# A nanobody on the strands of a Gelidibacter lipocalin-like protein

The surface this nanobody covered, on a lipocalin-like domain-containing protein from Gelidibacter, was a stretch of strands rich in hydrophobic and small polar side chains, bordered by loops carrying aspartate and glycine. Every structure and binding effect described here was computed, not measured.

Target sequence: MKQFKILTLVLVAMLTFNCSSDDDSPAPQPTAHELLMSGKWLITSTTGVTLDNCMKMSYFHFTTQDTLISESFNTGDDGKCQSDGTSVVKYTLIDNDKKLRIDLGDGDDVIMSIESISESKLILKSQDLTTTLEKKN

Starting nanobody: QVQLVESGGGLVQAGGSLRLSCAASGIYLSYVVNAWYRQDPGKQRALVARINISGNTNYDDSVKGRFTISRDNAKNTVHLQMNSLKPEDTAVYYCNADFKLLILDYWGQGTQVTVSS

Numbering runs sequentially along each chain, without an antibody scheme. In the starting model, the binder's CDR3 laid F99, L101 and L102 around target F60, while CDR1 gathered around target L104. Two backbone-to-backbone hydrogen bonds joined binder Y28 to target L104 and binder I53 to target D84. Each candidate was made from the best design so far, the baseline, and judged against it.

## The hydrophobic CDR3 and its neighbours

Following F99Q and L104A, the nanobody was predicted to bind more weakly. Binder F99 had rested against target F60 and L104, and the binder's own L104 against target V110. A polar amide and a methyl group would probably cover these greasy side chains poorly, but the candidate had no reliable pose, and the two effects could not be separated.

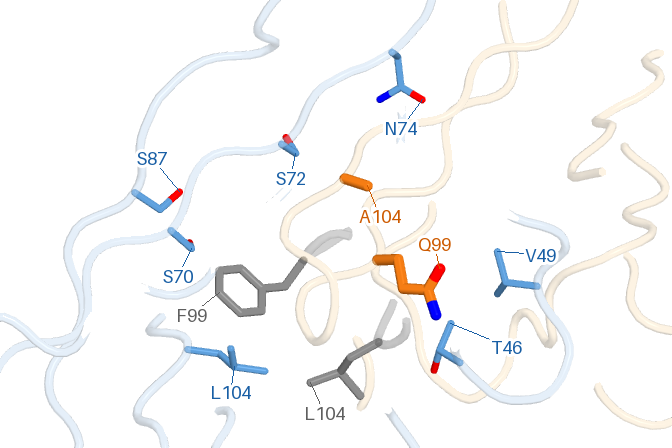
F99Q and L104A, with old side chains gray, new ones orange and target residues, including S70, S87 and L104, blue. Only one of the repeated predictions is pictured each time, with dashes for its possible hydrogen bonds; the text counts only contacts that most of the models share.

The candidate with Y28S and Y31F was a weaker predicted hit than the baseline. Binder Y28 had lain on target G105, while Y31 had touched target V89 and L104 and made a hydrogen bond involving backbone with target S87. Losing one ring and the other's hydroxyl may have loosened CDR1, though the new complex was too uncertain to show how.

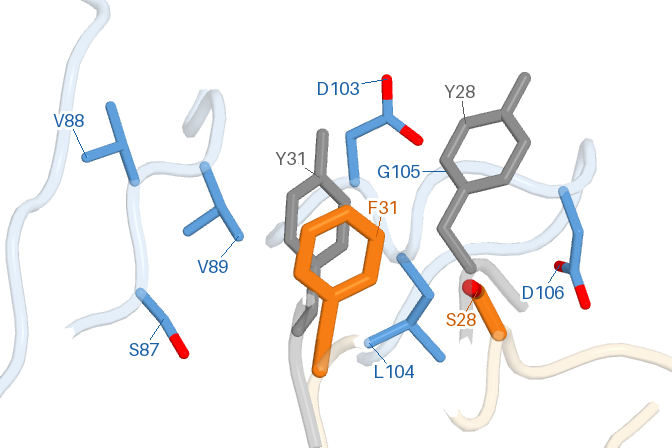
Y28S and Y31F, with target S87, V89, L104 and G105.

The computed effect of N58L with L104S was a reduction in binding. Binder N58 had only grazed target D77, whereas binder L104 had packed against target V110. No dependable pose emerged. Putting serine against a valine seemed the likelier cost, but neither mutation was tried alone.

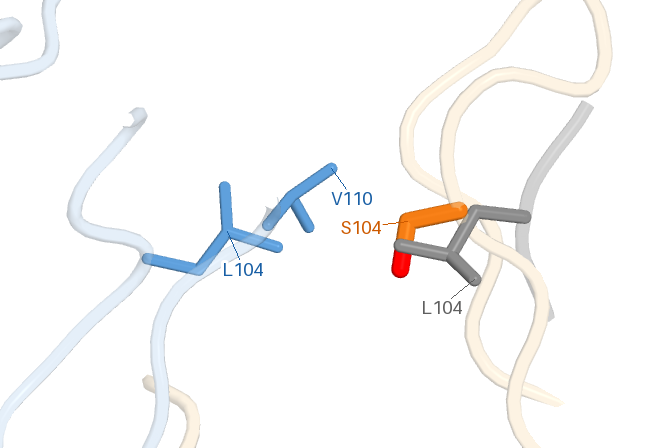
Binder L104S, with target L104 and V110.

Next to the baseline, the candidate carrying S30N and I103M was predicted to bind far better. Binder position 30 had no stable contact before or after. I103 had sat on target T46, and the methionine instead brushed target T46, V49, L51, M55 and L129. A longer, flexible side chain may suit that broad, mostly apolar patch, although such light contacts hardly explained so large a gain, and N30 could have acted through the shape of CDR1. Both mutations were carried forward.

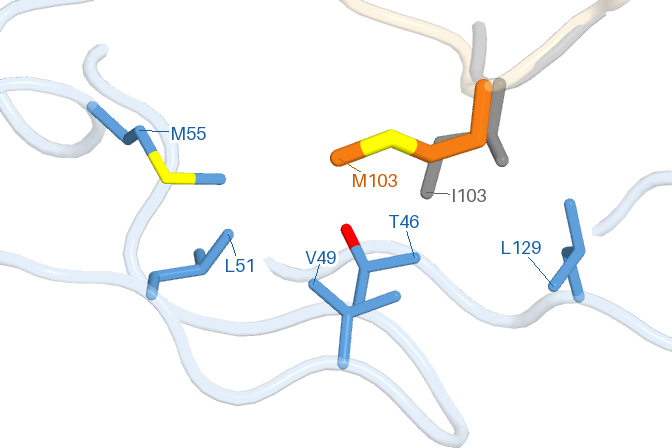
I103M, with target T46, V49, L51, M55 and L129.

## CDR1 and the aromatic rings around target L104

When it came to Y28P and V33I, predicted binding got much worse. Besides its backbone bond, binder Y28 had covered target G105 and D106, and V33 had leaned on target D84. Proline restricts the backbone and lacks an amide hydrogen, while isoleucine adds bulk. Either might explain why this candidate could not be placed with confidence.

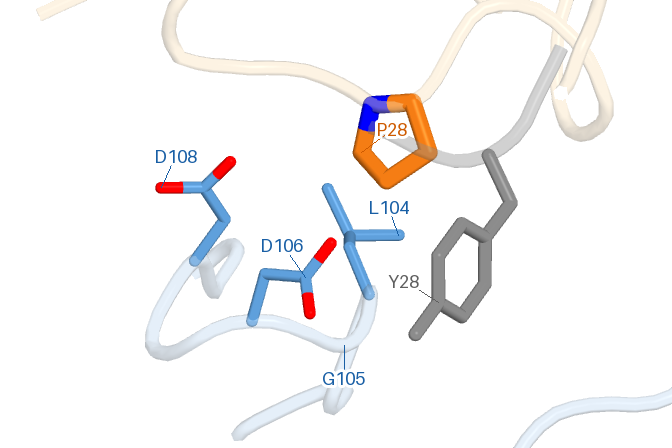
Y28P, with target L104, G105, D106 and D108.

For V33R, the computed verdict was a large loss. With binder V33 next to target D84, an arginine might have been expected to form a salt bridge, yet no credible complex resulted. Perhaps a space that suited valine could not take so long a side chain, whatever its charge.

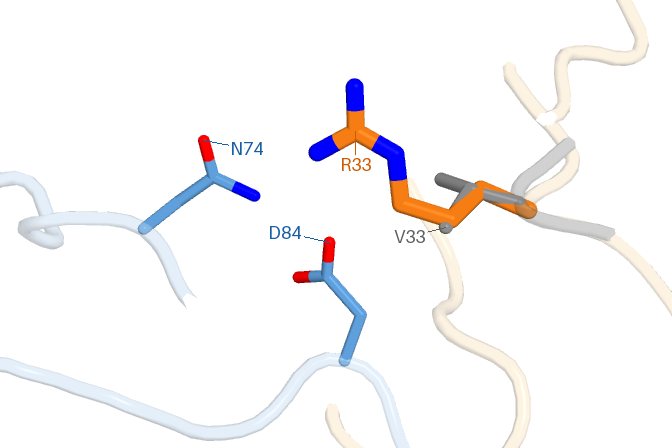
V33R, with target N74 and D84.

Following Y28H, the nanobody was predicted to bind far more weakly. Histidine could in principle keep the backbone bond to target L104, but the pose became uncertain. This single mutation suggested that the side chain mattered too, with tyrosine's larger ring making a better lid over target G105 and D106.

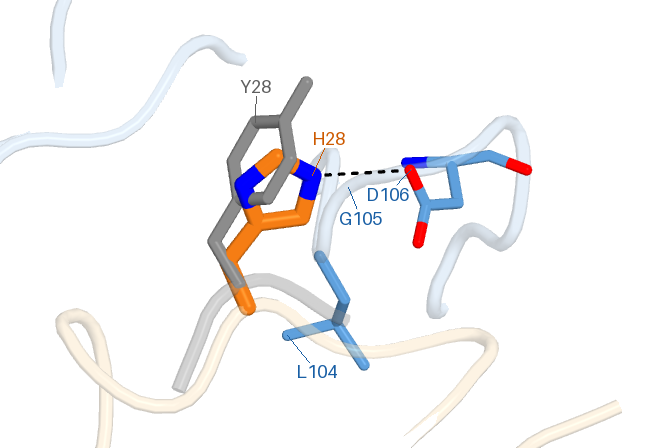
Y28H, with target L104, G105 and D106.

The candidate with F99G and L104Y was a much weaker hit in the prediction. Glycine removed the ring that had met target F60 and L104, and tyrosine put a larger group where leucine had met target V110. A cavity, a floppier CDR3 or crowding could each have contributed; without a trustworthy pose, there was no telling which.

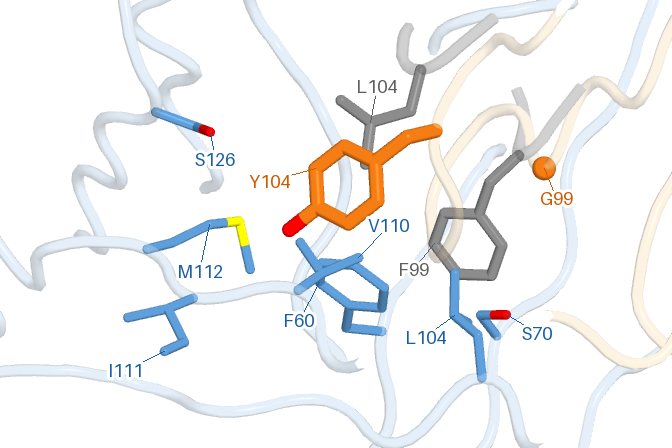
F99G and L104Y laid onto the earlier design's pose, with target F60, S70, L104 and V110.

The effect of F99L on modelled binding was a large reduction. Leucine kept the position hydrophobic, yet the candidate found no well-defined placement. Spanning target F60 and L104 apparently took more than hydrophobicity, most likely the reach and flat face of phenylalanine.

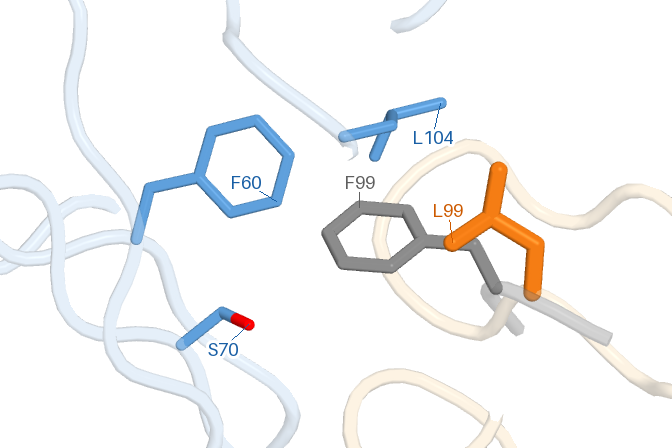
F99L, with target F60, S70 and L104.

Compared with the baseline, the Y31S and N52S candidate was expected to bind far worse. Binder Y31 had packed against target V89 and L104, and N52 against target D84. Two short serines probably left those surfaces less well covered, although the new contacts could not be read reliably.

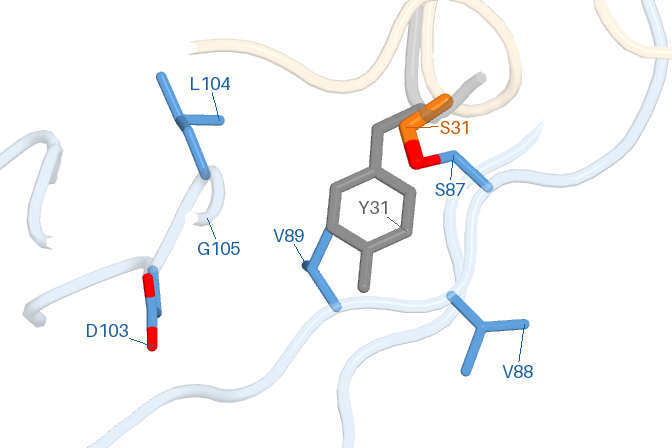
Y31S, with target S87, V89 and L104.

As for Y31F alone, predicted binding fell sharply. The ring that had served target V89 and L104 remained and only the hydroxyl was gone, but a convincing pose went with it. That pointed to a polar role for the tyrosine, plausibly in the hydrogen bond with target S87.

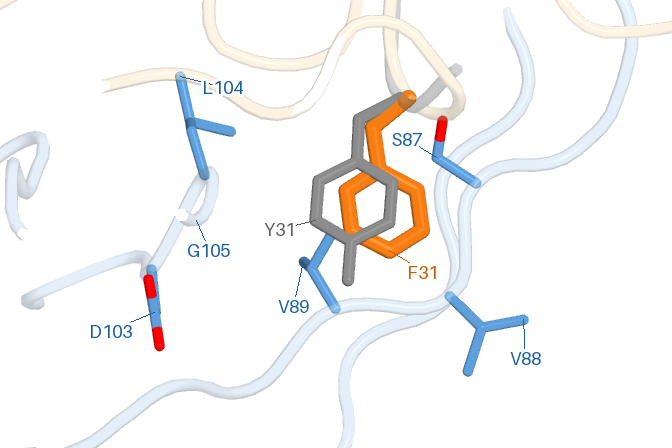
Y31F laid onto the earlier design's pose, with target S87, V89 and L104.

## Along CDR3 and the edge of CDR2

For D98E, the computed verdict was a gain. Neither aspartate nor glutamate at this binder position held a lasting contact with the target, but nearby binder L102 moved from target M112 to target I102. The extra methylene may have adjusted how CDR3 sat, though the contacts offered no direct explanation. E98 joined the baseline.

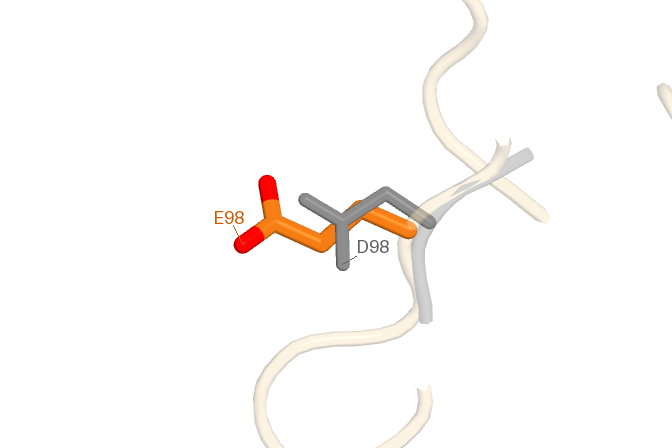
D98E, with no target residue near enough to be drawn.

Following S54R and M103G, the nanobody was predicted to bind much more weakly. Binder S54 had only skimmed target D84 and G85, while M103 in this baseline lay against target L129 and T131. Glycine would give up that packing and slacken the loop, and arginine might crowd the CDR2 edge. The complex was too poorly defined to favor either account.

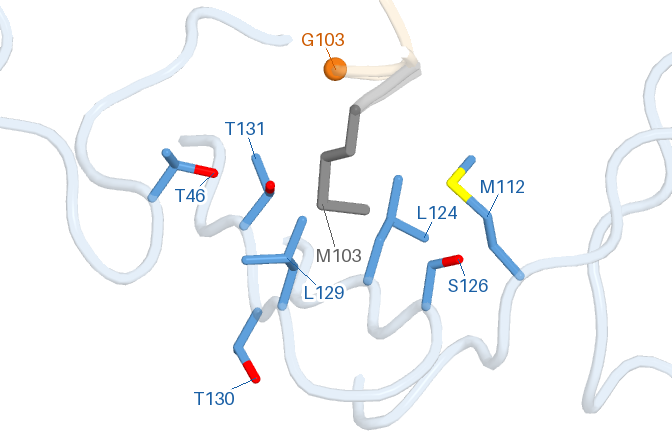
M103G laid onto the earlier design's pose, with target T46, L129 and T131.

The candidate with S54D and L101M was a stronger predicted hit than the baseline. Binder D54 stayed peripheral, lightly touching target T86 as well as D84 and G85. M101 kept leucine's contacts with target S58, Y59 and F60 but let go of I43. Elsewhere, binder F99 regained target F60, and L102 returned from target I102 to M112. Binder R50 lost its salt bridge to target D84, and N52 its hydrogen bond to the backbone of target S83. Better seating of CDR3 may have outweighed those polar losses, but neither mutation could be credited alone. Both were kept.

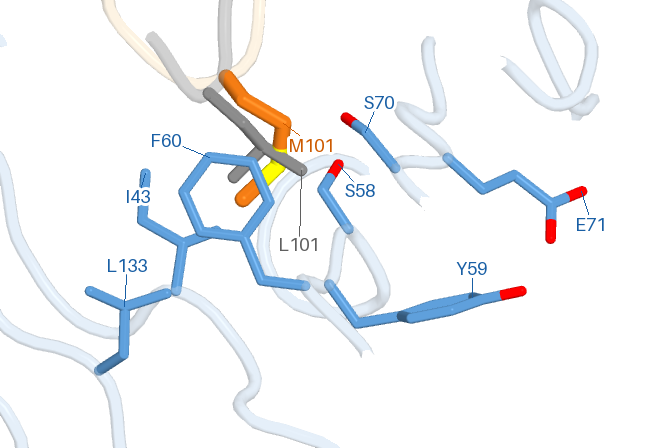
L101M, with target I43, S58, Y59 and F60.

## The target's D84 loop and the central patch

The predicted effect of I53H was a large reduction in binding. Binder I53 had paired its backbone with target D84 and rested on G85. The nanobody now took a different pose, with histidine just reaching target Q127. The polar ring may have fitted poorly where the two backbones came so close.

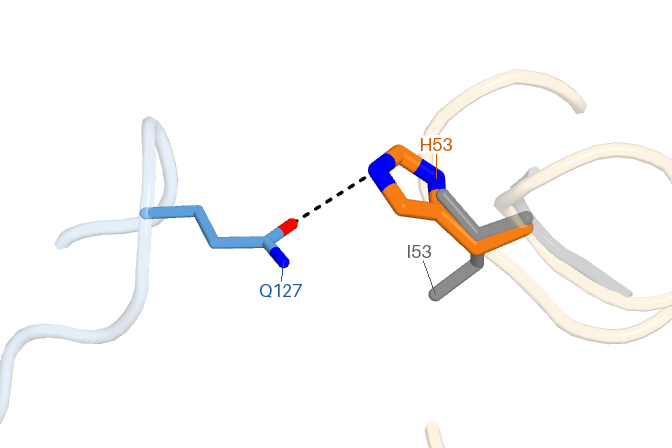
I53H, with the old binder laid onto the new pose and target Q127 drawn.

Set beside the current baseline, a fresh V33R candidate was predicted to bind far worse. Valine's contact with target D84 gave way to a salt bridge with target D108, in a different pose. This again suggested that arginine did not fit the original site, and a new ion pair was no guarantee of a better interface.

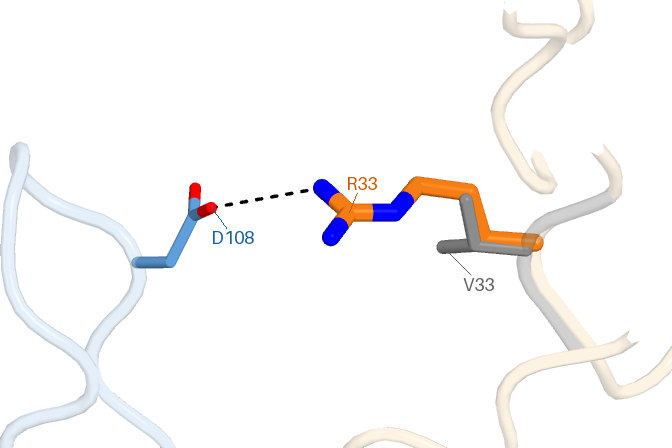
V33R, with the old binder laid onto the new pose and target D108 drawn.

When it came to Y31W and M101L, modelled binding got far worse. No reliable pose remained to compare with Y31 on target S87, V89 and L104, or M101 on target S58, Y59 and F60. Leucine had served at position 101 in earlier baselines, so suspicion fell on the bulky tryptophan, which lacks a hydroxyl, though it was not tested alone.

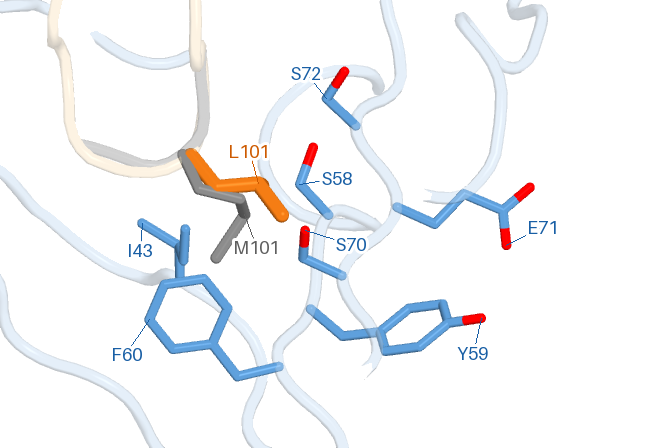
M101L, with target I43, S58, Y59 and F60.

For I27T with F99G, the computed verdict was a heavy loss. Binder I27 had touched target L104, and F99 had reached target F60, S70 and L104. The pose changed, and neither replacement kept a steady contact. Trimming both side chains probably opened the hydrophobic cluster where CDR1 and CDR3 converged.

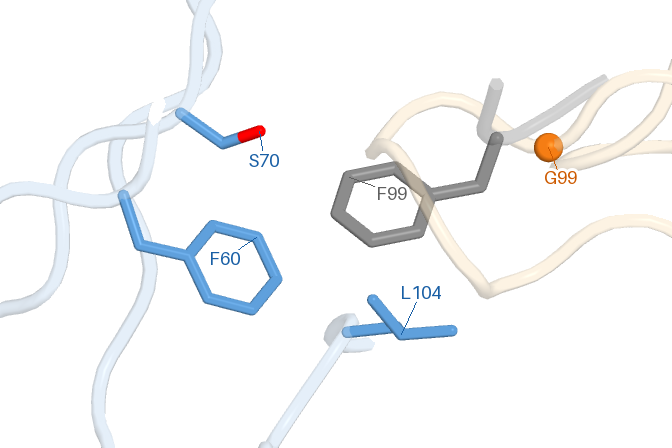
F99G, with target F60, S70 and L104.

## The interface as a whole

The best design carried S30N, S54D, D98E, L101M and I103M. It was predicted to bind far better than the starting nanobody, through a confidently modelled interface.

Final nanobody: QVQLVESGGGLVQAGGSLRLSCAASGIYLNYVVNAWYRQDPGKQRALVARINIDGNTNYDDSVKGRFTISRDNAKNTVHLQMNSLKPEDTAVYYCNAEFKMLMLDYWGQGTQVTVSS

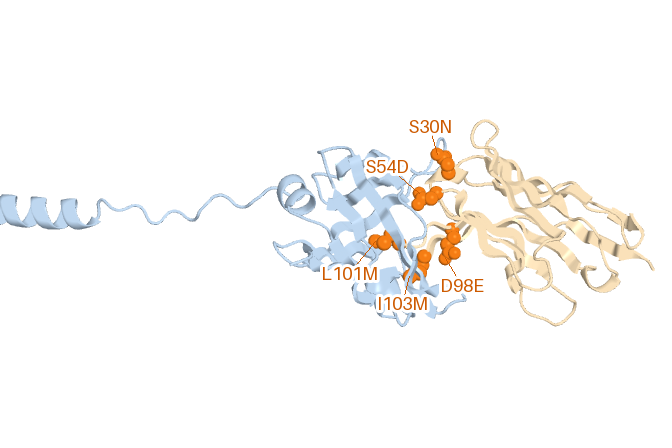
The final complex, with the target pale blue, the binder pale orange and side chains that differ from the start as orange spheres.

The predictions favored a binder that surrounded target L104 with I27, Y28, Y31 and F99. The aromatic requirements were specific: tyrosine at 28 and 31 and phenylalanine at 99, where even Y28H, Y31F and F99L were costly. Beside target D84, they favored the aliphatic binder residues V33 and I53, with binder K100 supplying the salt bridge in the final model.

Across the strands, they favored a hydrophobic CDR3, with M101 and L102 at target F60, M103 at target T46 and V49, and L104 at target V110, supported by glutamate at binder position 98. Both methionines arrived with partner mutations, so their individual worth remained uncertain. On these predictions, the changes to avoid were altering the aromatic anchors, cutting CDR3 contacts back to small or polar residues, and putting arginine at 33 or histidine at 53 against the target's D84 loop.